# Replacements in a nanobody against a SulP family sulfate permease

The target is a SulP family sulfate permease from Pseudomonadota, possibly a single domain of it: MISESAVAGFRKGGLSAERSEALALPHWNDEDWTQLFRFTTTRKIAAGDALIRRGEPDRTLYFVLQGGLEVITHSEDGLTMGRAALVGPGSALGELAFFDGGPRSASAWAVDDCQVAAMTPDLYSAFEHSAPSLARELLFALGRILAIRLRKSNKKFGV

The starting nanobody, numbered sequentially along its chain: QVQLVESGGGLVQAGGSLRLSCAASGRTDSIYIIGWFRQAPGKEREIVGAIYWSEGPAYYADSVRGRVTISRDYAQNTVYLQMNSLKPEDTAVYYCAALLEIVPGRVRDEDIYNYWGQGTQVTVSS

Folding the sequences together gives this model.
Amino acid sequence: MISESAVAGFRKGGLSAERSEALALPHWNDEDWTQLFRFTTTRKIAAGDALIRRGEPDRTLYFVLQGGLEVITHSEDGLTMGRAALVGPGSALGELAFFDGGPRSASAWAVDDCQVAAMTPDLYSAFEHSAPSLARELLFALGRILAIRLRKSNKKFGV
Amino acid sequence: QVQLVESGGGLVQAGGSLRLSCAASGRTDSIYIIGWFRQAPGKEREIVGAIYWSEGPAYYADSVRGRVTISRDYAQNTVYLQMNSLKPEDTAVYYCAALLEIVPGRVRDEDIYNYWGQGTQVTVSS
């Protein structure tokens, strides 16, 4: 069960002064966020460990609750690591594979001890059944993140 | 070869602000990350934050989050550490360091940084 402090940390991270690829749902109140996170499982990832590995068939969507992750892009052939970016609390990872079902297009490593909320496609379907209006708003917000990431890079955030 | 020179250190009263500079020269096109580290007397050196050279996002250690900002001046190949609301516990020698190789998940680990500046002293009086 995700704690109230973890939810508050997620929302606070989304409001930070950094240029943010935050999951932007400014009209959601505490109850709306609680409903979303009820359909997730929390995971802790130690600094230096990978959350997402390029090429894996995992479709899980992750919401970053605490800590930061370094997203590493690869060359088109997948053999050379490229430049990286940081993703922190208030944002999401893994949206590309979540949407299109393809293998992970990039890797993500924890740079701090991290906590994430994990939403599988099955958990998303249960969330959608339980709160269809919130689920539609979530999909639009994820689409916004995808669009922002696409404009910043050819393939950088296709995790 | 990359050379790094810190400047802007000094004495400041608690609650004050200070901006440190890290001027990079040499093969600066090879830099992946510039990190800021600090070492207080009798303590191990620790990360303050880091910035990816070609991209904007910066990493900040929890101990300074909300009080510091890292930025880059692309024209001058200089990275800045703006520190606000300074506390006596921020007293330390501050170092910038350059990481040239991608080592996933290790931005906090001083051992992977290839080049280091000489350091600049920051002293925060109560």
């Amino acid at each position: 069960m995700i704690s109230e402090s973890a939810v508050a940390g997620f929302r606070k991270g989304g409001l930070s002064a950094e240029r943010s690829e935050a999951l932007a749902l400014p009209h959601w109140n505490d109850e709306d966020w609680t409903q979303l996170f009820r359909f997730t499982t929390t995971r802790k990832i130690a600094a230096g460990d990978a959350l997402i590995r390029r090429g894996e068939p995992d479709r899980t969507l992750y919401f970053v609750l605490q800590g930061g992750l370094e997203v590493i892009t690869h060359s088109e052939d997948g053999l050379t690591m490229g430049r990286a970016a940081l993703v922190g609390p208030g944002s999401a990872l893994g949206e590309l594979a979540f949407f299109d079902g393809g293998p992970r297009s990039a890797s993500a490593w924890a740079v701090d001890d991290c906590q994430v909320a994990a939403m599988t496609p099955d958990l998303y379907s249960a969330f959608e059944h339980s709160a269809p209006s919130l689920a539609r708003e979530l999909l639009f917000a994820l689409g916004r993140i995808l669009a922002i990431r696409l404009r910043k890079s050819n393939k950088k955030f296709g995790v | 070869q990359v050379q790094l020179v810190e400047s802007g250190g000094g004495l400041v009263q608690a609650g004050g602000s200070l901006r440190l500079s890290c001027a990079a020269s040499g093969r600066t096109d090879s830099i992946y990350i510039i990190g800021w580290f600090r070492q207080a007397p009798g303590k191990e050196r620790e990360i303050v934050g880091a910035i990816y050279w070609s991209e904007g996002p910066a990493y900040y250690a929890d101990s300074v989050r909300g009080r510091v900002t890292i930025s880059r001046d692309y024209a001058q190949n200089t990275v800045y550490l703006q520190m606000n609301s300074l506390k006596p516990e921020d007293t330390a020698v501050y170092y910038c360091a350059a990481l040239l190789e991608i080592v996933p998940g290790r931005v906090r680990d001083e051992d992977i940084y290839n080049y280091w500046g000489q350091g600049t002293q920051v002293t925060v009086s109560s």

All structures and effects here come from a model, and none has been checked by experiment.

## Mutant 1: Y32H and G105P

With Y32H in CDR1 and G105P in CDR3, predicted binding is much weaker than for the starting nanobody, which remains the running best. Originally, Tyr32 lies against the target's Ala84, and both it and the Gly105 backbone hydrogen-bond to the target's Glu70. The model cannot place the mutant reliably. Histidine has a shorter reach and proline lacks a backbone NH, so either could disturb the hold on Glu70.

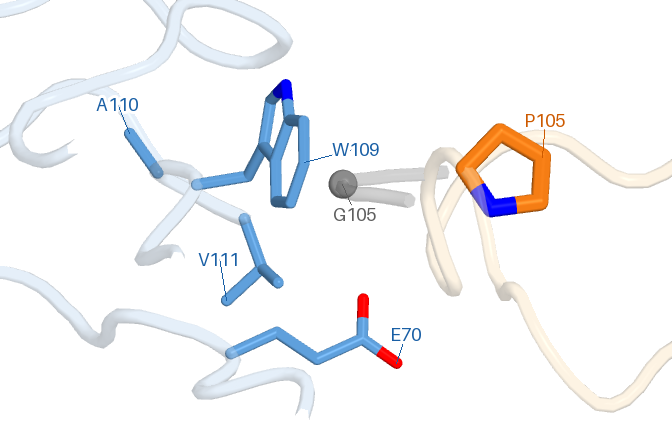
G105P laid onto the earlier pose near the target's Glu70, Trp109 and Val111, with the old side chain gray, the new one orange and target residues blue. Only one of the repeated predictions is pictured each time, with dashes for its possible hydrogen bonds; some don't hold up in repeat predictions, and the text doesn't count them.

## Mutant 2: I33V and S54E

Combining I33V in CDR1 with S54E in CDR2 is computed to be favorable, giving a new running best. Residue 33 loses its faint contact with the target's Glu70, while Glu54, like the serine before it, only grazes the target's Arg83. Elsewhere, the binder's Arg108 settles against the target's Val111 and Asp112. A negative charge near Arg83 may help, but the two replacements cannot be judged separately.

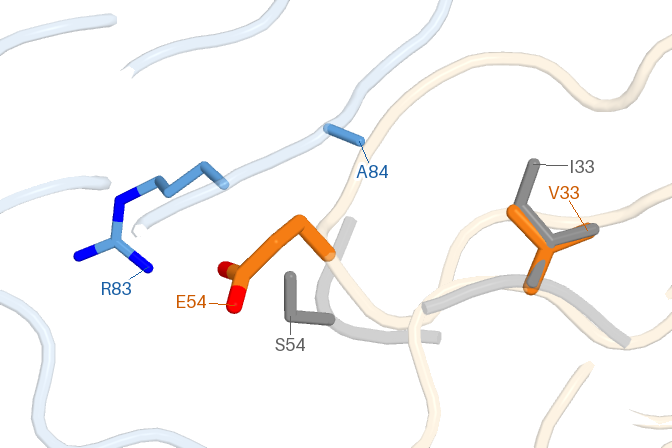
S54E and I33V near the target's Arg83 and Ala84, with the old binder laid onto the new pose.

## Mutant 3: Y59N

Y59N, in CDR2, is predicted to weaken binding and is dropped. Tyr59 rests on the target's Val111 and Asp112, whereas Asn59 touches Leu86 and Val111. The binder's Arg108 gains a salt bridge to Asp112, yet a small amide is probably a poor substitute for a broad ring on this partly hydrophobic patch.

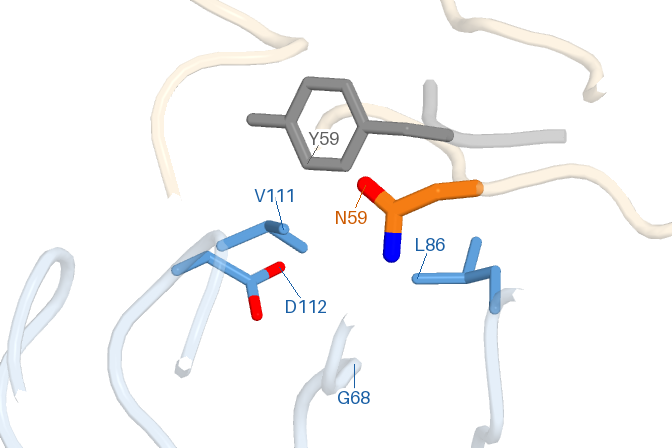
Y59N beside the target's Leu86, Val111 and Asp112.

## Mutant 4: E54L, P104A and G105S

A mutant carrying E54L, P104A and G105S is far less likely to bind, by the model, and is set aside. No reliable complex emerges. The replacements remove the binder's charge near the target's Arg83, the proline ring lying on the target's Ile72 and Trp109, and the glycine whose backbone bonds to Glu70. Any of these could matter.

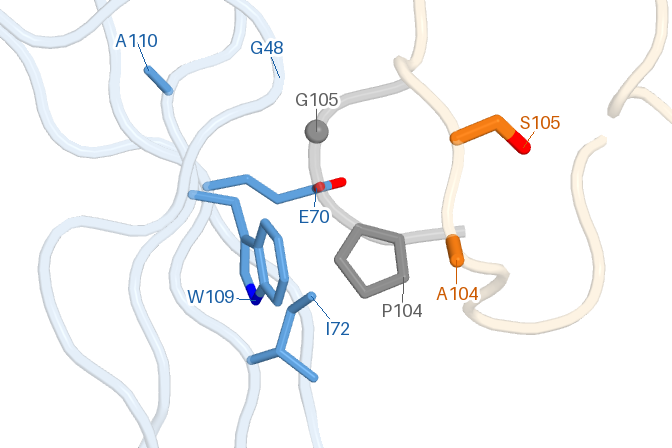
G105S and P104A laid onto the earlier pose near the target's Glu70, Ile72 and Trp109.

## Mutant 5: Y52Q and E55D

The CDR2 pair Y52Q and E55D is computed to be unfavorable, so the running best stands. Tyr52 hydrogen-bonds to the target's Glu70 and packs against it and Ala84. In a shifted pose, Gln52 bonds instead to the target's backbone at Ala84 and Leu86, and residue 55 switches its salt bridge from the target's Lys155 to Lys152. The new bonds may not repay the loss of the ring and its link to Glu70.

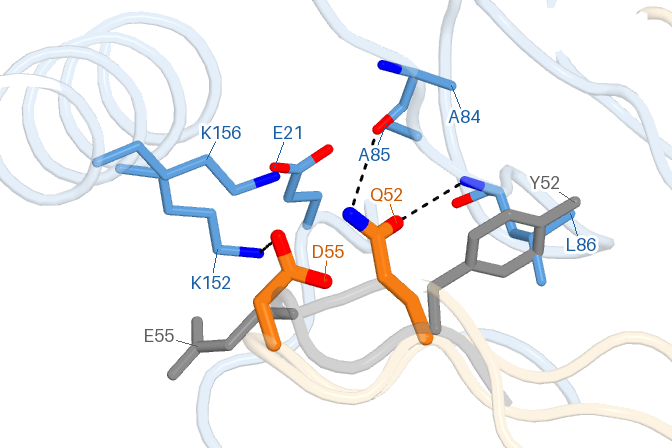
Y52Q and E55D near the target's Ala84, Leu86 and Lys152, with the old binder laid onto the new pose.

## Mutant 6: I31T

I31T, in CDR1, is predicted to be advantageous and joins the running best. Neither isoleucine nor threonine makes lasting contact with the target, so the contacts do not explain the gain. A polar side chain may simply suit this part of the loop.

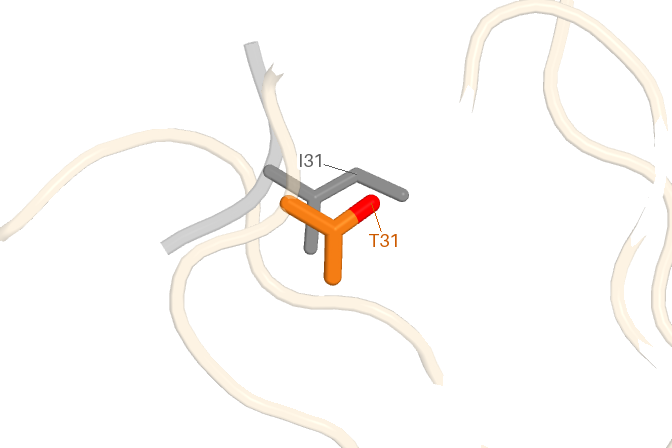
I31T, with no target residue close enough to be drawn.

## Mutant 7: P57F, Y59I and P104A

Together, P57F, Y59I and P104A are predicted to be highly damaging, and none is kept. Pro57 touches the target's Leu86; the bulkier Phe57 also reaches Gly67, Gly68 and Val111, and the pose shifts. Ile59 retains the tyrosine's neighbors, but Ala104 keeps only the target's Trp109, losing Ile72. The binder's Tyr52 also leaves the target's Ala84 and Ala85. Extra contact at one spot seems to come at the expense of the fit elsewhere.

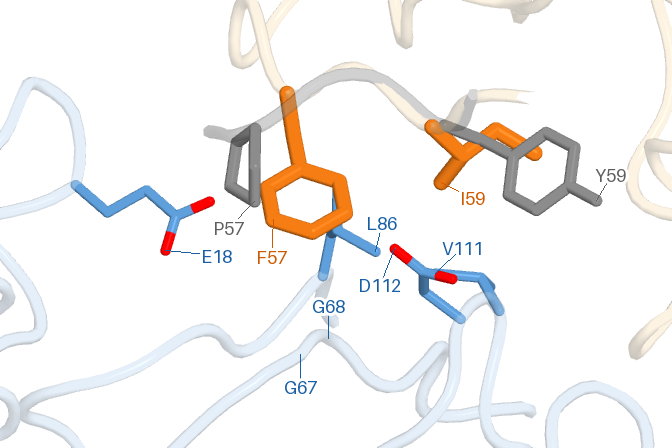
P57F and Y59I near the target's Gly67, Leu86, Val111 and Asp112, with the old binder laid onto the new pose.

## Mutant 8: Y52N, G56S and I102T

Predicted binding is far weaker with Y52N, G56S and I102T, leaving the running best unchanged. Tyr52 spans the target's Glu70 and the strand from Ala84 to Leu86. As the binder shifts, Asn52 retains only Leu86, bonding to its backbone, as does Ser56. In CDR3, Thr102 gains a hydrogen bond to the target's Glu70 but loses the isoleucine's contact with Ile72. Trading hydrophobic packing for small polar groups is a plausible cause.

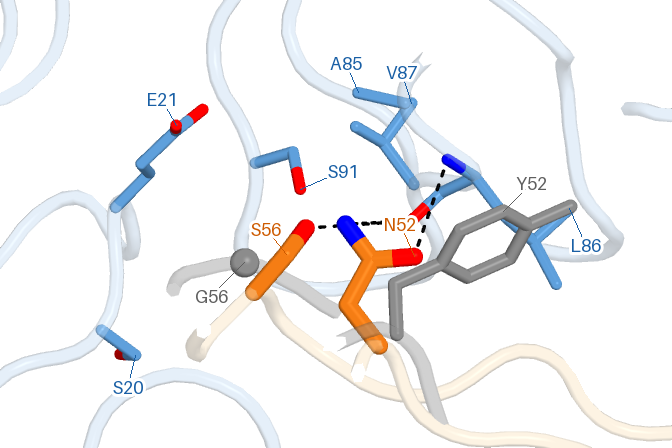
Y52N and G56S near the target's Ala85 and Leu86, with the old binder laid onto the new pose.

## Mutant 9: E54R and V103A

E54R with V103A makes the nanobody less likely to bind, by the model, and both are discarded. In the running best, Glu54 now forms a salt bridge with the target's Arg83 and lies along Ala84 and Ala85. Arg54 merely brushes Gly82 and Arg83, while residue 103 stays marginal to the target's Glu70. Putting like charges together is a likely cost, though V103A may contribute.

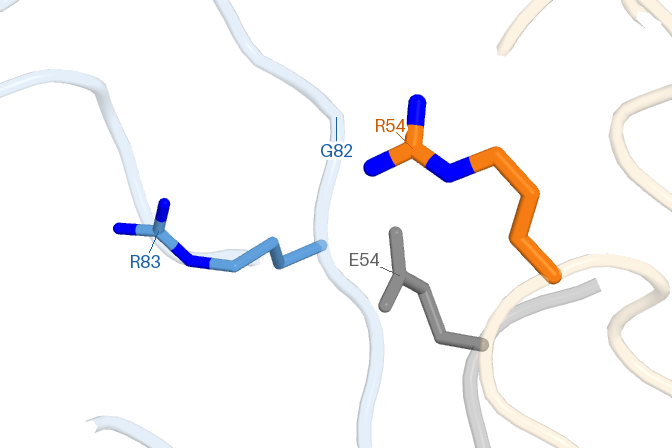
E54R near the target's Gly82 and Arg83, with the old binder laid onto the new pose.

## Mutant 10: Y52F and Y59L

Y52F and Y59L are jointly computed to be very unfavorable and are not retained. The model finds no convincing placement. Phenylalanine keeps the ring at 52 but lacks the hydroxyl for bonding to the target's Glu70, and leucine removes the ring that covers the target's Val111 and Asp112. Hydrophobic bulk alone appears insufficient at one or both positions.

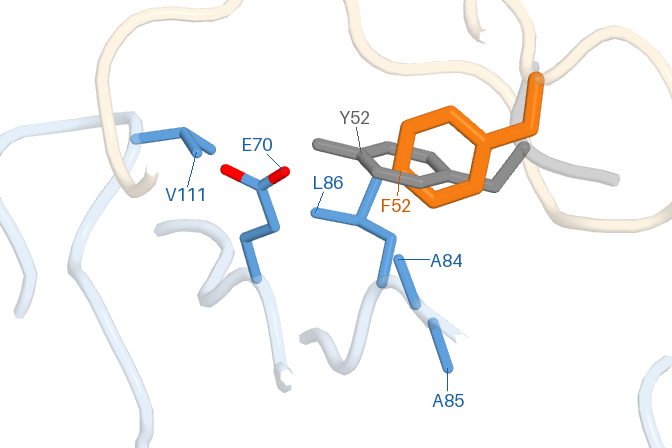
Y52F by the target's Glu70, Ala84, Ala85 and Leu86.

## Mutant 11: Y59S

On its own, Y59S is predicted to weaken binding sharply, so Tyr59 stays. The mutant has no dependable pose. Serine is probably too short to cover the target's Val111 and Asp112, which fits the milder predicted loss with the somewhat larger asparagine.

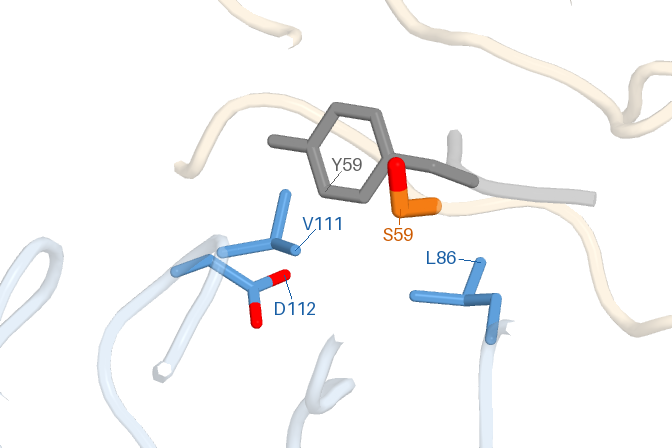
Y59S beside the target's Leu86, Val111 and Asp112.

## Mutant 12: P104G

The single replacement P104G is predicted to be severely damaging and is rejected. Pro104 sits against the target's Ile72 and Trp109, and with glycine the model cannot settle on a complex. Proline likely supplies both a nonpolar surface and a constraint on the shape of CDR3; glycine offers neither.

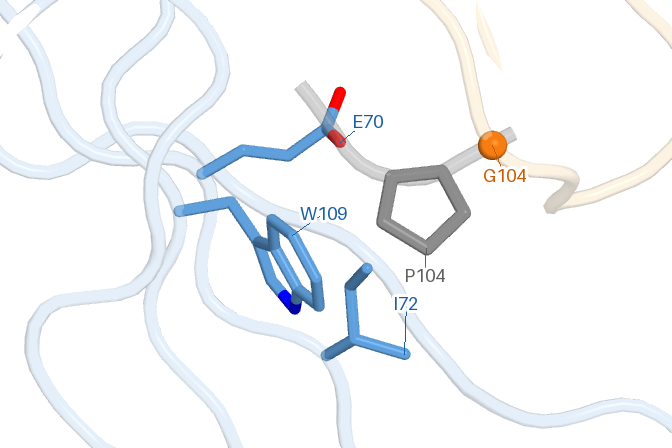
P104G laid onto the earlier pose near the target's Glu70, Ile72 and Trp109.

## Mutant 13: E54S, E55H and P104A

For E54S, E55H and P104A combined, predicted binding is much weaker, and the running best holds. No credible pose is found. The mutant gives up the acids behind two salt bridges, Glu54 to the target's Arg83 and Glu55 to its Arg19, along with the proline on Ile72 and Trp109. Since losing that proline can be costly by itself, the acids' share is unclear.

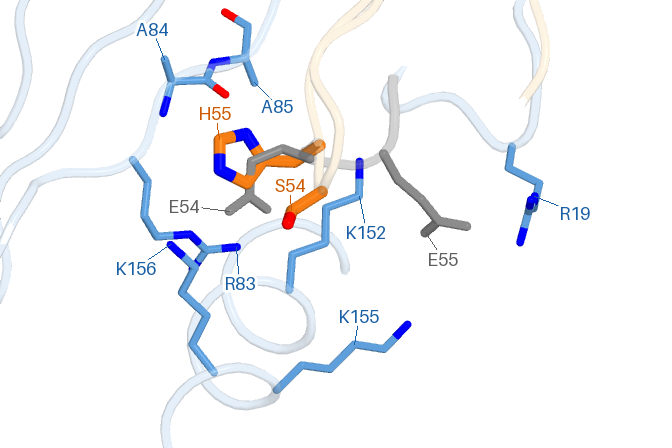
E55H and E54S laid onto the earlier pose near the target's Arg19, Arg83 and Lys152.

## Mutant 14: P57S, A58T and E110P

P57S, A58T and E110P together are predicted to strengthen binding, and this mutant becomes the running best. Ser57 preserves the proline's packing on the target's Leu86 and adds a hydrogen bond to its backbone. Thr58 makes only glancing contacts, and the binder's residue 110 has no steady partner before or after. The binder's Tyr32 gains a bond to the target's Met81 backbone, although its Arg65 loses a salt bridge to Asp112 and its Glu55 approaches the like-charged Glu21. The Ser57 bond is an appealing explanation, but no mutant isolates it.

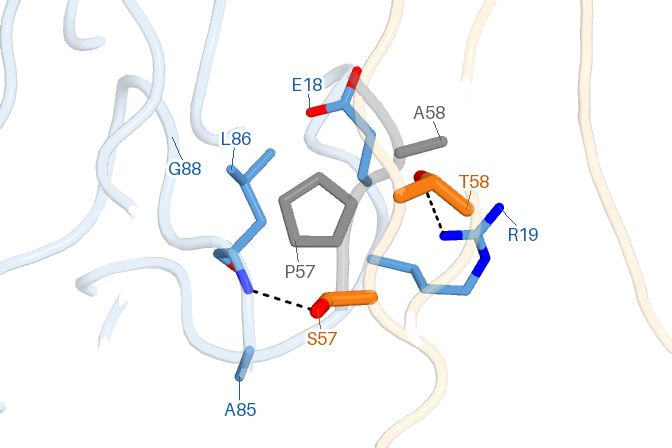
P57S and A58T near the target's Glu18, Arg19 and Leu86.

## Mutant 15: Y32F, P104D and R108N

The set Y32F, P104D and R108N is computed to be strongly unfavorable and is not adopted. The nanobody takes a different pose. Phe32 touches the target's Ile72 and Met81 but cannot make the tyrosine's hydrogen bond. Asp104 leaves the target's Ile72 and Trp109 for Gly82, the Arg83 backbone and a salt bridge with Lys156. Asn108 touches the target's Leu79, abandoning the arginine's hold on Val111 and Asp112. These scattered contacts apparently cannot replace the original fit.

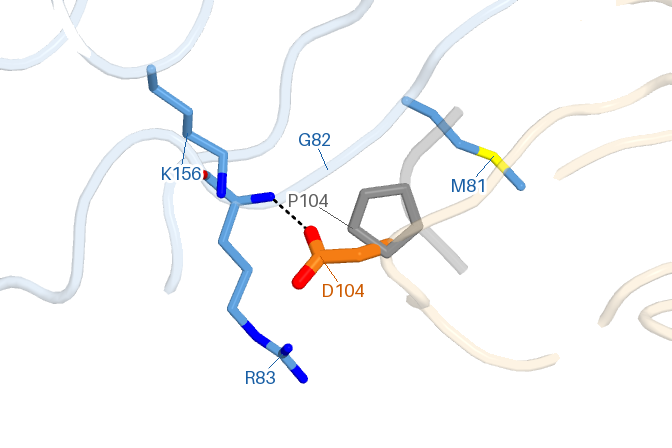
P104D near the target's Gly82, Arg83 and Lys156, with the old binder laid onto the new pose.

## What the predictions favor

The overall best is mutant 14, carrying I31T, I33V, S54E, P57S, A58T and E110P. Its interface is modelled with confidence, and its predicted binding is much stronger than at the start.

Its sequence: QVQLVESGGGLVQAGGSLRLSCAASGRTDSTYVIGWFRQAPGKEREIVGAIYWEEGSTYYADSVRGRVTISRDYAQNTVYLQMNSLKPEDTAVYYCAALLEIVPGRVRDPDIYNYWGQGTQVTVSS

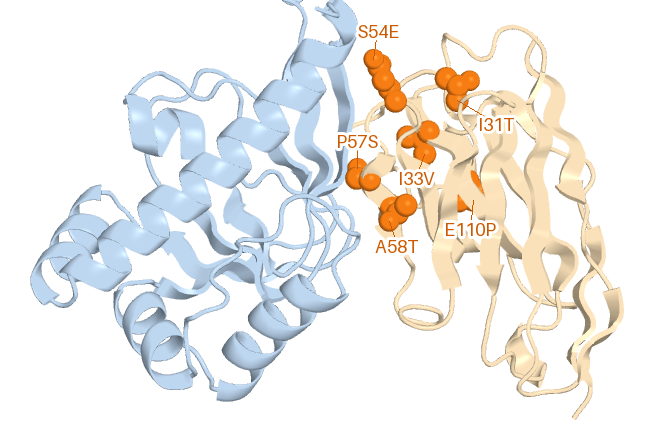
The whole final complex, with the target pale blue, the binder pale orange and side chains that differ from the start as orange spheres.

The predictions favor a binder that covers the target's strands with rings and nonpolar side chains. The clearest cases, each tested alone, are Tyr59 over the target's Leu86, Val111 and Asp112, and Pro104 against its Ile72 and Trp109.

Other positions were changed only in combination, so their support is less direct. The model favors Tyr52 and Gly105 bonding to the target's Glu70, hydrophobic Ile102 on its Ile72, Met81 and Ala84, Tyr32 bonding to the Met81 backbone, and long Arg108 reaching Val111 and Asp112. In CDR2, it favors a small hydrogen-bonding residue at 57 beside the target's Leu86 and an acid at 55 near Lys152. An acid at 54 may also help, though its bridge to the target's Arg83 is not among the final contacts. Just off the interface, threonine is preferred to isoleucine at 31.

The predictions argue against shrinking the binder's tyrosines, replacing Pro104 or Gly105, adding bulk at 57, or placing a positive charge beside the target's Arg83. New hydrogen bonds look most useful when the existing packing survives.